Interviewer: The target is the biotin carboxyl carrier protein of acetyl-CoA carboxylase from Alphaproteobacteria: MSNPIDTKVISKLAEILDKTNLTELEYEDESCRISLSRNCGASVVPSFVQASAPVVQPAVVETKEEQDKDDNQMQNYENDPNAVKSPMVGVVYLSSDPTADTYVHVGDMVEAGTTVCLIEAMKTFNPVKAHKGGRVTKVLVEAGDPVEYGAPLIVIE

The starting minibinder is: DKERMNEKQFEFILTILYQILQNLLYQMLKNYRKAKKGSKKERKYYKRENKKLLRKRKKLRMIQMKLIKEYEKEGKITVEEFLDEILKALDN

In silico complex, binder last:
């Protein structure tokens, strides 16, 4: 017992758990095992924690119907063959670093295979390439936007 | 040196950072979906919330780079000090 657990470290880990949406935080190696969980839901109502969390995910409760359809035209690009789509989930970067110019601007002519942006997934930056040549007519995302697989990024016409 | 972070402590902090960064991305995705389904007012609100989350991600990635750099040069920053930096980044 030459390496007791440091209470200051444990306290800071608990604070991190409180400040984030993590339900648990685990670390294990050959010398120690640390497991923290948000059993603080236990101070609330533990009988509903597991039953209610997994059952309502696909529920469309209510969509605020909006008559202003011009804002919804951004969603129509998901089926647009002119739109370059994201190959993965991640965060969009429009340049190679914060001080560099963006890969493309509206009005630029590009060729198929031209890098138009990056998607950051964990520690990798994955270039997204134009699927065809043409003029960039729209940039549908901003640097720092989260994107899903297939999200439209840039329109080339 | 007893104050120098060892490999297990390095992996511990890196794992925590990965979990936090992934959680923030998940929150940003949820907010983005709400912004797309919402009114113009809700769209502005969730975009503003995502800018806050993006700033937190940027601070945490800077801490991640610092962790890697300090570990490689055998610096004397402890686990406790990195946890404090992470907590400050989460506070905004």
């Amino acid at each position: 017992m030459s390496n007791p657990i440091d209470t200051k470290v444990i306290s800071k880990l608990a604070e991190i758990l409180d400040k984030t949406n993590l339900t648990e935080l685990e670390y294990e190696d050959e010398s120690c095992r640390i497991s923290l969980s948000r059993n603080c839901g236990a101070s609330v109502v533990p009988s509903f924690v597991q039953a209610s969390a997994p059952v309502v995910q696909p529920a469309v409760v209510e969509t605020k119907e909006e008559q202003d359809k011009d804002d919804n035209q951004m969603q129509n690009y998901e089926n647009d063959p002119n739109a370059v789509k994201s190959p993965m989930v991640g965060v969009v970067y429009l340049s190679s670093d914060p001080t560099a110019d963006t890969y493309v601007h509206v009005g630029d002519m590009v060729e198929a295979g031209t890098t138009v942006c990056l998607i950051e997934a964990m520690k990798t930056f994955n270039p997204v390439k134009a699927h065809k040549g043409g003029r960039v007519t729209k940039v549908l995302v901003e640097a720092g936007d989260p994107v899903e697989y297939g999200a439209p990024l840039i329109v080339i016409e | 040196d007893k104050e120098r972070m060892n490999e297990k402590q390095f992996e511990f902090i890196l794992t925590i950072l990965y979990q936090i960064l992934q959680n923030l991305l998940y929150q940003m995705l949820k907010n983005y979906r709400k912004a797309k389904k919402g009114s113009k007012k809700e769209r502005k609100y969730y975009k503003r919330e995502n800018k806050k989350l993006l700033r937190k991600r940027k601070k945490l990635r800077m801490i991640q780079m610092k962790l890697i750099k300090e570990y490689e040069k055998e610096g004397k920053i402890t686990v406790e000090e990195f946890l404090d930096e992470i907590l400050k980044a989460l506070d905004n």

Designer: None of these binders has been made or assayed, so every structure and binding effect is a prediction.

Interviewer: What does K8->S/E11->N/Y32->K do to the binder?

Designer: Computed binding stays about level, so the parent sequence is unchanged. S8 replaces packing against target D29 with hydrogen bonds to D29 and the target's Y27 backbone, while N11 only grazes Y27. K32 rests on target P146 as the tyrosine does, adding a hydrogen bond to its backbone. These extra polar contacts bring no net gain.

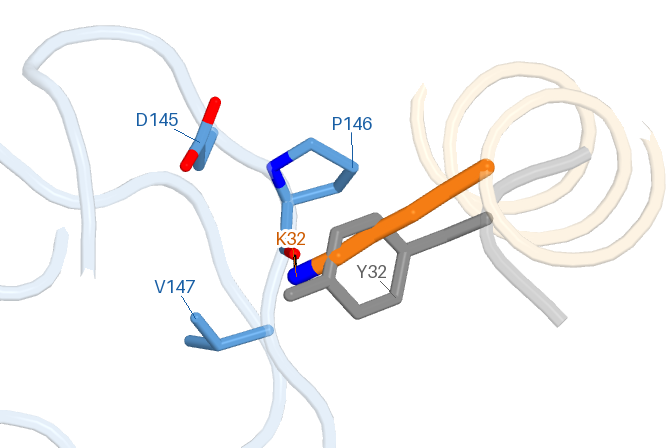
Y32->K near target D145, P146 and V147, with the old side chain gray, the new one orange and target residues blue. Throughout, dashed lines are the polar contacts of just the one model drawn; the text follows the consensus of the predictions, so the two can differ.

Interviewer: How about N23->F/R57->E/D84->L?

Designer: This design is predicted to impair binding and is dropped. Its pose is uncertain, so only the old contacts offer clues. In the parent sequence, N23 hydrogen-bonds to the backbone of target N21, and R57 and D84 form salt bridges with target E120 and K12, respectively. The replacements cannot make those bonds, and E57 may repel E120.

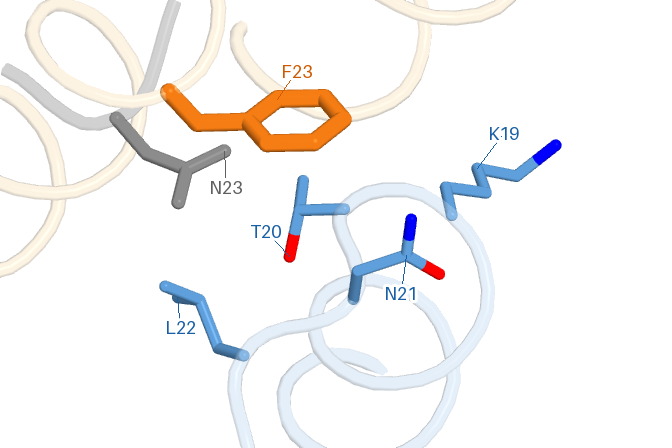
N23->F with target K19, T20, N21 and L22.

Interviewer: And R33->Y alone?

Designer: It scores about the same as the parent sequence, which stays. The salt bridge to target E148 becomes a hydrogen bond plus packing against that glutamate, suggesting that a positive charge is dispensable here.

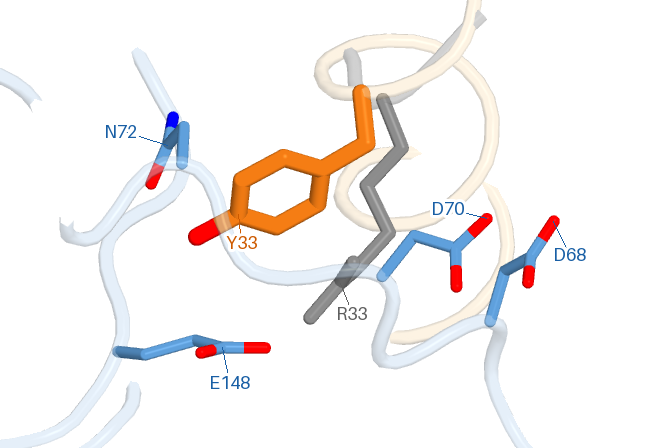
R33->Y near target D68, D70, N72 and E148, with the old binder laid onto the new pose.

Interviewer: What happens with I16->V/L83->I/D84->N?

Designer: Predicted affinity hardly moves, and the edits are not kept. The binder's smaller V16 loses most of its contact with target L25. I83 still meets target K12 and L13 but exchanges target V9 for target I16, and N84 holds K12 by a hydrogen bond instead of a salt bridge. This region seems to tolerate conservative swaps.

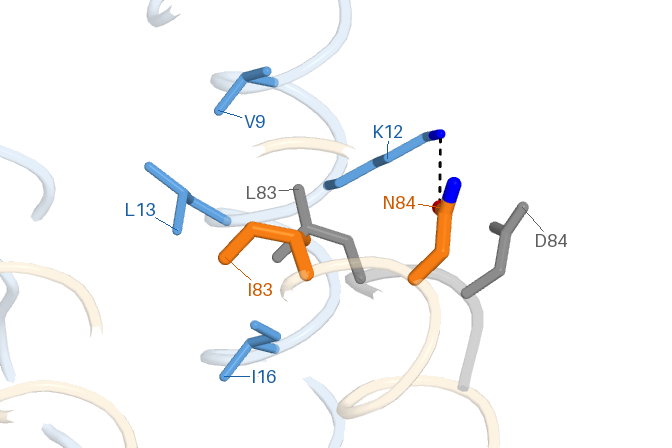
L83->I/D84->N beside target V9, K12, L13 and I16.

Interviewer: What about Q19->M/R33->H/K58->Q?

Designer: Computed binding goes up, and this becomes the parent sequence. M19 lies against target L22 as the glutamine does, but offers the leucine a more hydrophobic partner. H33 hydrogen-bonds to target E148 in place of the salt bridge. Q58 gains a hydrogen bond to target Y93, where the lysine has no lasting contact. Any of these could contribute.

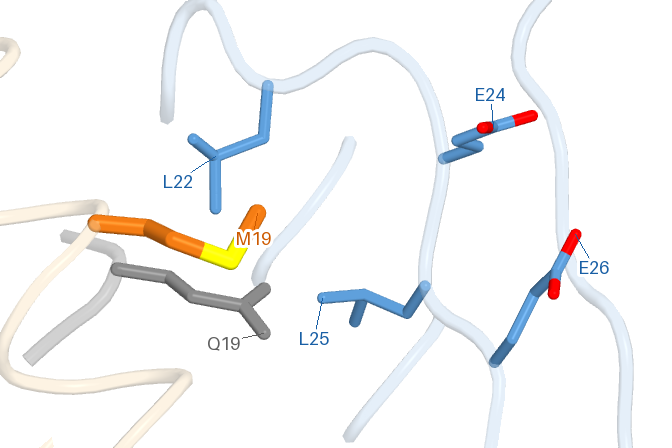
Q19->M with target L22, E24, L25 and E26.

Interviewer: How does K8->S/Q22->G/R57->F compare with that?

Designer: It is predicted to improve binding, and all three edits carry forward. F57 gives up the salt bridge to target E120 and instead lies against both E120 and target V91. S8 only brushes target Y27 and D29. G22 largely withdraws from target M122, while binder L25 and R61 now pack against that methionine. Covering V91 with an aromatic ring is a plausible benefit, though this design does not isolate it.

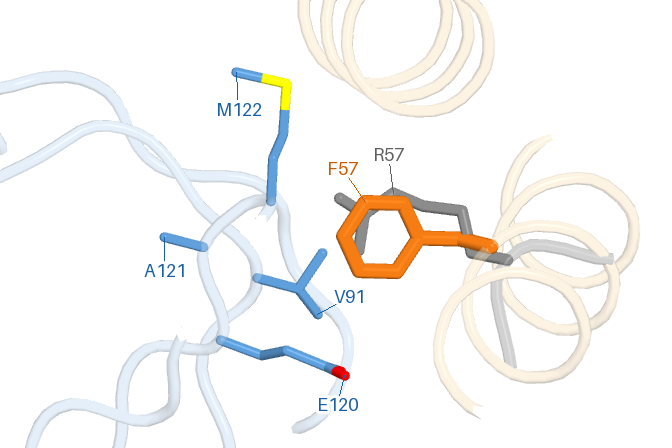
R57->F among target V91, E120, A121 and M122.

Interviewer: What does L83->V do?

Designer: Expected affinity is essentially unchanged, so leucine stays. The shorter valine keeps target K12 and L13 but no longer reaches target V9. Binder E80 picks up V9, which may compensate.

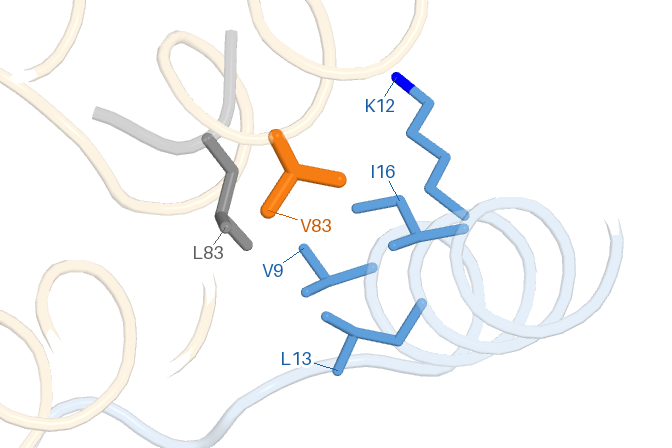
L83->V facing target V9, K12, L13 and I16.

Interviewer: And Q64->R?

Designer: That edit is expected to reduce affinity and is set aside. Both side chains hydrogen-bond to the backbone of target M122, so that bond does not explain it. Nearby, binder L25 and R61 lose their packing on M122, and R61 also leaves target K123. The longer, charged side chain may disturb the fit around this loop.

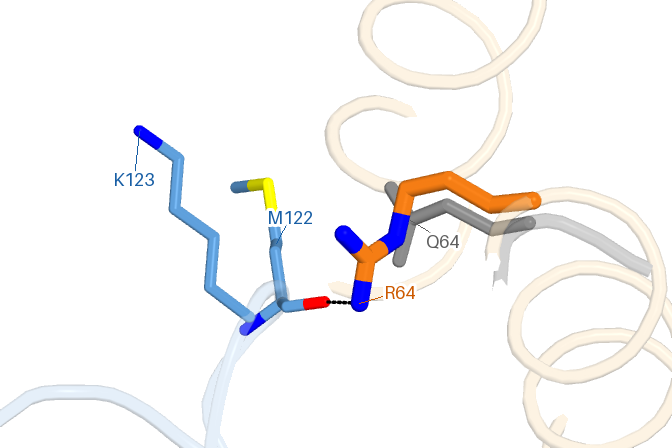
Q64->R next to target M122 and K123.

Interviewer: How does G22->A/K36->E/F57->A fare?

Designer: It scores far below the parent sequence and is discarded. No reliable pose emerges. Before the edits, G22 and K36 only skim target M122 and M74, respectively, whereas F57 covers target V91 and E120. Losing the ring is a reasonable suspect, but the added methyl at 22 or the reversed charge at 36 could also matter.

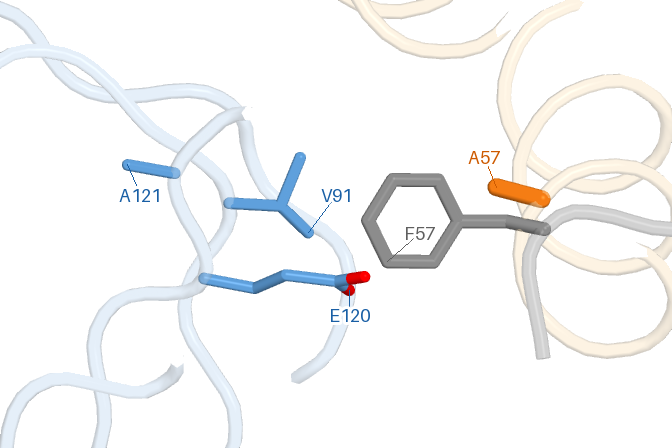
F57->A with target V91, E120 and A121.

Interviewer: What is the result of N23->L/L29->Y/F57->N?

Designer: Computed binding goes down sharply, and the parent sequence stands. The new contacts cannot be assigned with confidence. In the parent sequence, N23 touches target L22, and L29 fits against target P146, V147 and E148. Tyrosine may be too bulky there, and the small, polar N57 probably cannot replace a ring on target V91.

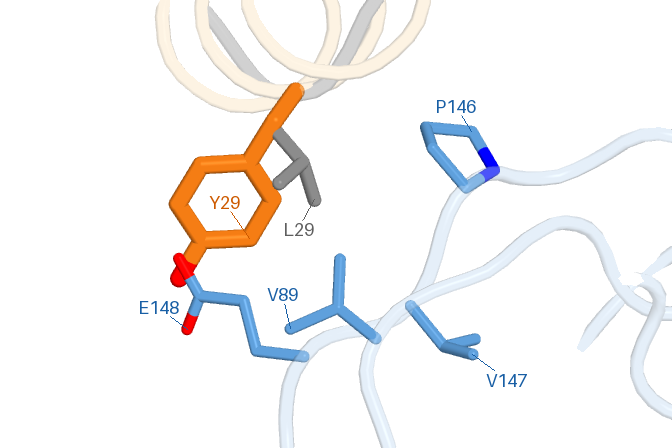
L29->Y near target V89, P146, V147 and E148, with the variant laid onto the earlier design's pose.

Interviewer: And N23->S/L54->D/L83->M?

Designer: This is predicted to diminish binding greatly, so it is not kept. Again the pose is unresolved. The original L54 sits on target V91 and G144, where aspartate would bring a charge onto a largely nonpolar patch. That could be costly, though the edits also alter N23 against target L22 and L83 against target V9, K12 and L13.

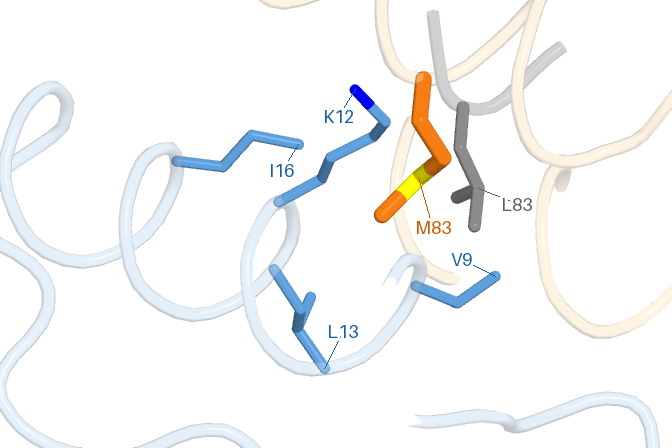
L83->M alongside target V9, K12, L13 and I16.

Interviewer: What about Q64->F?

Designer: It scores below the parent sequence, so glutamine remains. Phenylalanine leans on target K123 but cannot hydrogen-bond to the target's M122 backbone. As with arginine, binder L25 loses M122 and binder R61 loses K123. Both results suggest that a larger residue at 64 fits this loop less well.

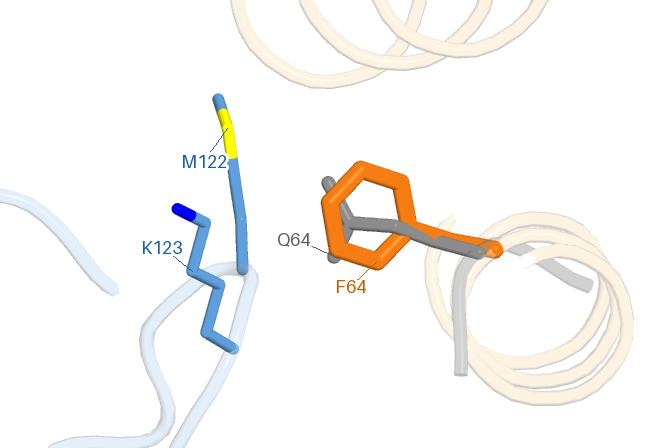
Q64->F beside target M122 and K123.

Interviewer: What happens with L21->K?

Designer: It is predicted to boost binding and joins the parent sequence. Leucine simply packs against target M122. Lysine preserves that contact while adding a salt bridge to target E120 and a hydrogen bond to the M122 backbone. This edit stands alone, so it earns the credit. The likely reason is that lysine's hydrocarbon stem suits the methionine while its charged tip reaches polar partners.

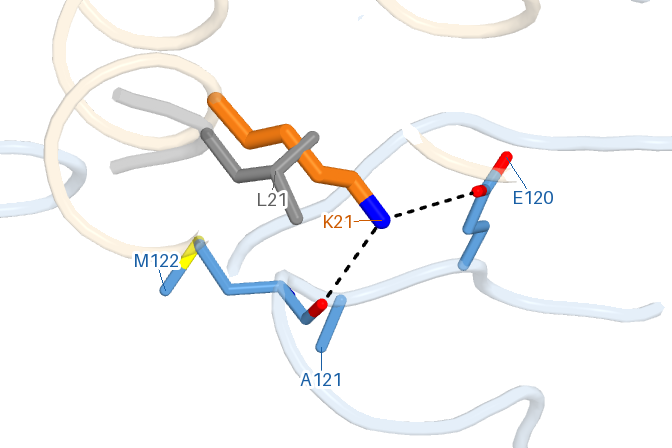
L21->K with target E120, A121 and M122.

Interviewer: How about Q9->G/Y18->I/K21->I?

Designer: Computed binding goes down, and the edits are dropped. I21 retains target M122 packing but loses the backbone hydrogen bond and the salt bridge to target E120. I18 touches only target K123, whereas tyrosine also covers M122, and G9 gives up faint contacts with target N3 and Y27. This fits a role for the lysine's charged tip, without separating it from the other losses.

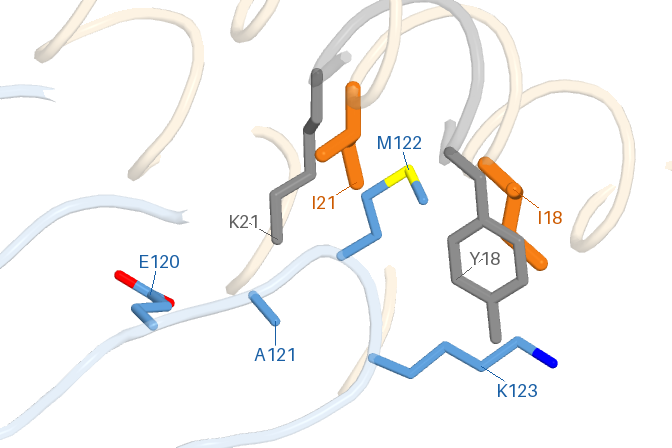
Y18->I/K21->I near target E120, A121, M122 and K123.

Interviewer: What does L54->Y/F57->M/L83->F give?

Designer: It is expected to reduce affinity substantially, so the parent sequence holds. Y54 adds target Y93 and A143 to the leucine's contacts, and F83 adds target I16. M57, however, makes only glancing contact where phenylalanine covers target V91 and E120. The larger residues may prevent close seating, or the missing ring at 57 may outweigh their added contacts.

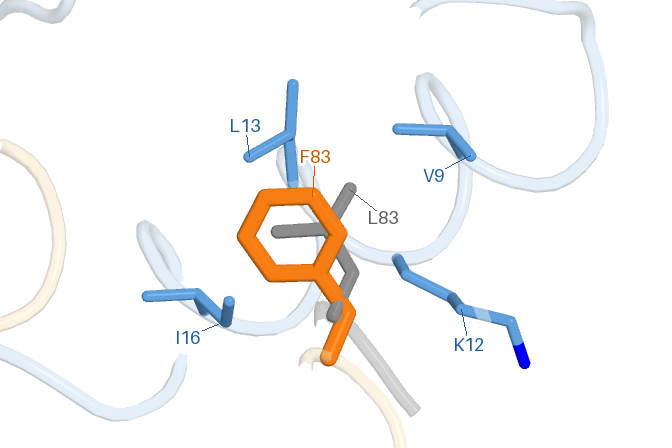
L83->F against target V9, K12, L13 and I16.

Interviewer: And K21->E/F57->L/L83->F?

Designer: This design scores far below the parent sequence and is also left behind. E21 loses the lysine's salt bridge and hydrogen bond, scarcely reaches target M122, and may be repelled by target E120. L57 only grazes target V91, while F83 again extends to target I16. This design and the previous one both remove F57 and introduce F83, so those effects cannot be told apart.

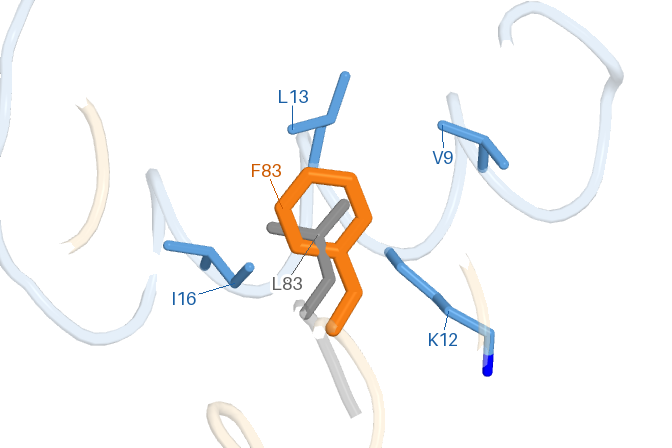
L83->F with target V9, K12, L13 and I16 around it.

Interviewer: How does L29->P/N50->R/Q58->H do?

Designer: It is predicted to impair binding severely and is not adopted. There is no dependable pose to read. Proline tends to break helices, and here it replaces a helical leucine that meets target P146, V147 and E148. H58 may also lose the glutamine's hydrogen bond to target Y93. The original N50 has only a slight contact with P146.

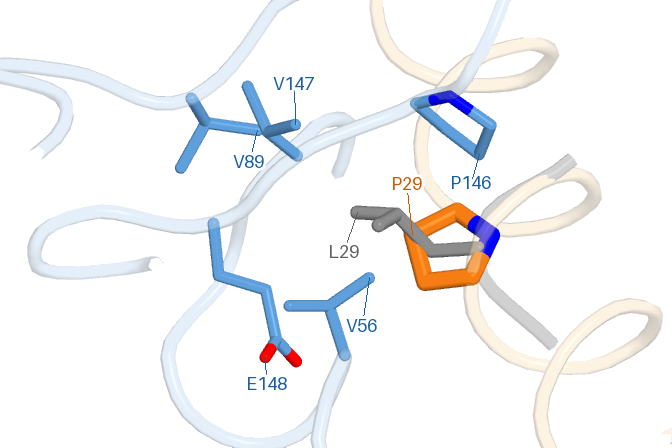
L29->P near target V89, P146, V147 and E148, with the variant laid onto the earlier design's pose.

Interviewer: What about L25->M/R61->M/L87->V?

Designer: Computed binding goes down a long way, leaving the parent sequence in place. M25 keeps target V89 and G90 but trades target P146 for V91. M61 still lies against target E120 and F125, without arginine's salt bridge to E120. The shorter V87 loses target K12. Lost charge pairing and altered packing may both contribute.

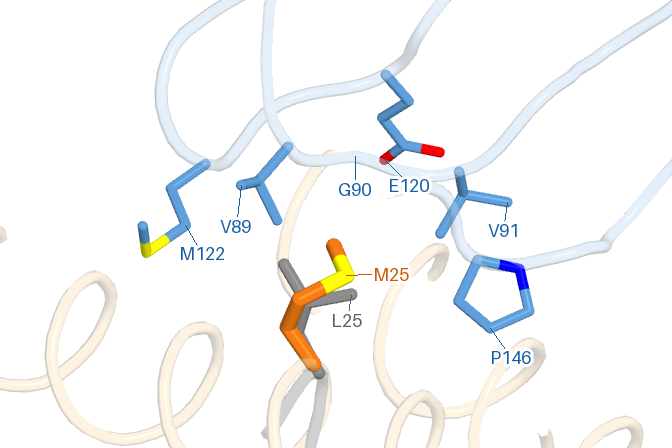
L25->M among target V89, G90, V91, E120, M122 and P146.

Interviewer: Which design is best overall?

Designer: The one carrying K8->S/Q19->M/L21->K/Q22->G/R33->H/R57->F/K58->Q. Its predicted binding is far above that of the start, and its interface is modelled with confidence.

Its sequence is: DKERMNESQFEFILTILYMIKGNLLYQMLKNYHKAKKGSKKERKYYKRENKKLLRKFQKLRMIQMKLIKEYEKEGKITVEEFLDEILKALDN

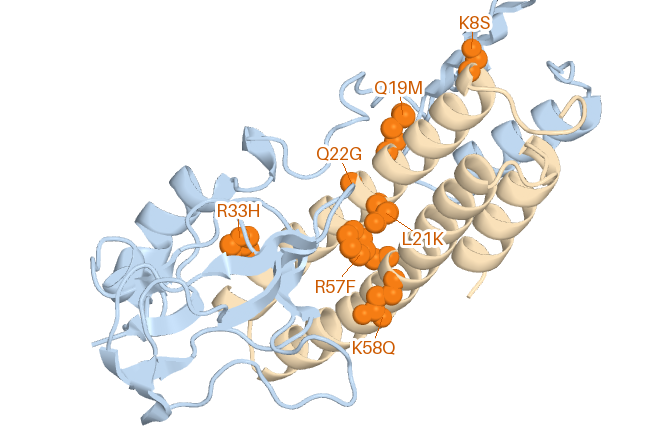
The whole final complex, with the target pale blue, the binder pale orange and side chains that differ from the start shown as orange spheres.

Interviewer: So what does this target want from a binder?

Designer: Around target E120 and M122, the predictions favor positive charge combined with packing. Binder K21 is the clearest case, with R61 also pairing with E120, Y18 covering M122 and target K123, and Q64 bonding to the M122 backbone.

Next to that, they favor hydrophobic side chains of fitting size: binder F57 and L54 on target V91, and binder L25, M28, L29 and Y32 around target P146. Binder Q58 and H33 supply hydrogen bonds to target Y93 and E148. Most evidence here comes from combined edits or contacts alone, so individual roles are less certain.

Toward the target's N-terminus, the favored design sets binder F12 and M19 against target leucines and lays V79, L83, I86, L87 and L90 along the target helix, with binder D84 and D91 pairing with target K12 and K19. Binder position 83 tolerates valine, and position 33 does not appear to need a charge.

The predictions disfavor arginine or phenylalanine at binder position 64. With less certainty about each edit, they also argue against replacing F57, removing the positive charge at 21 or 61, and placing aspartate at 54, proline or tyrosine at 29, or phenylalanine at 83.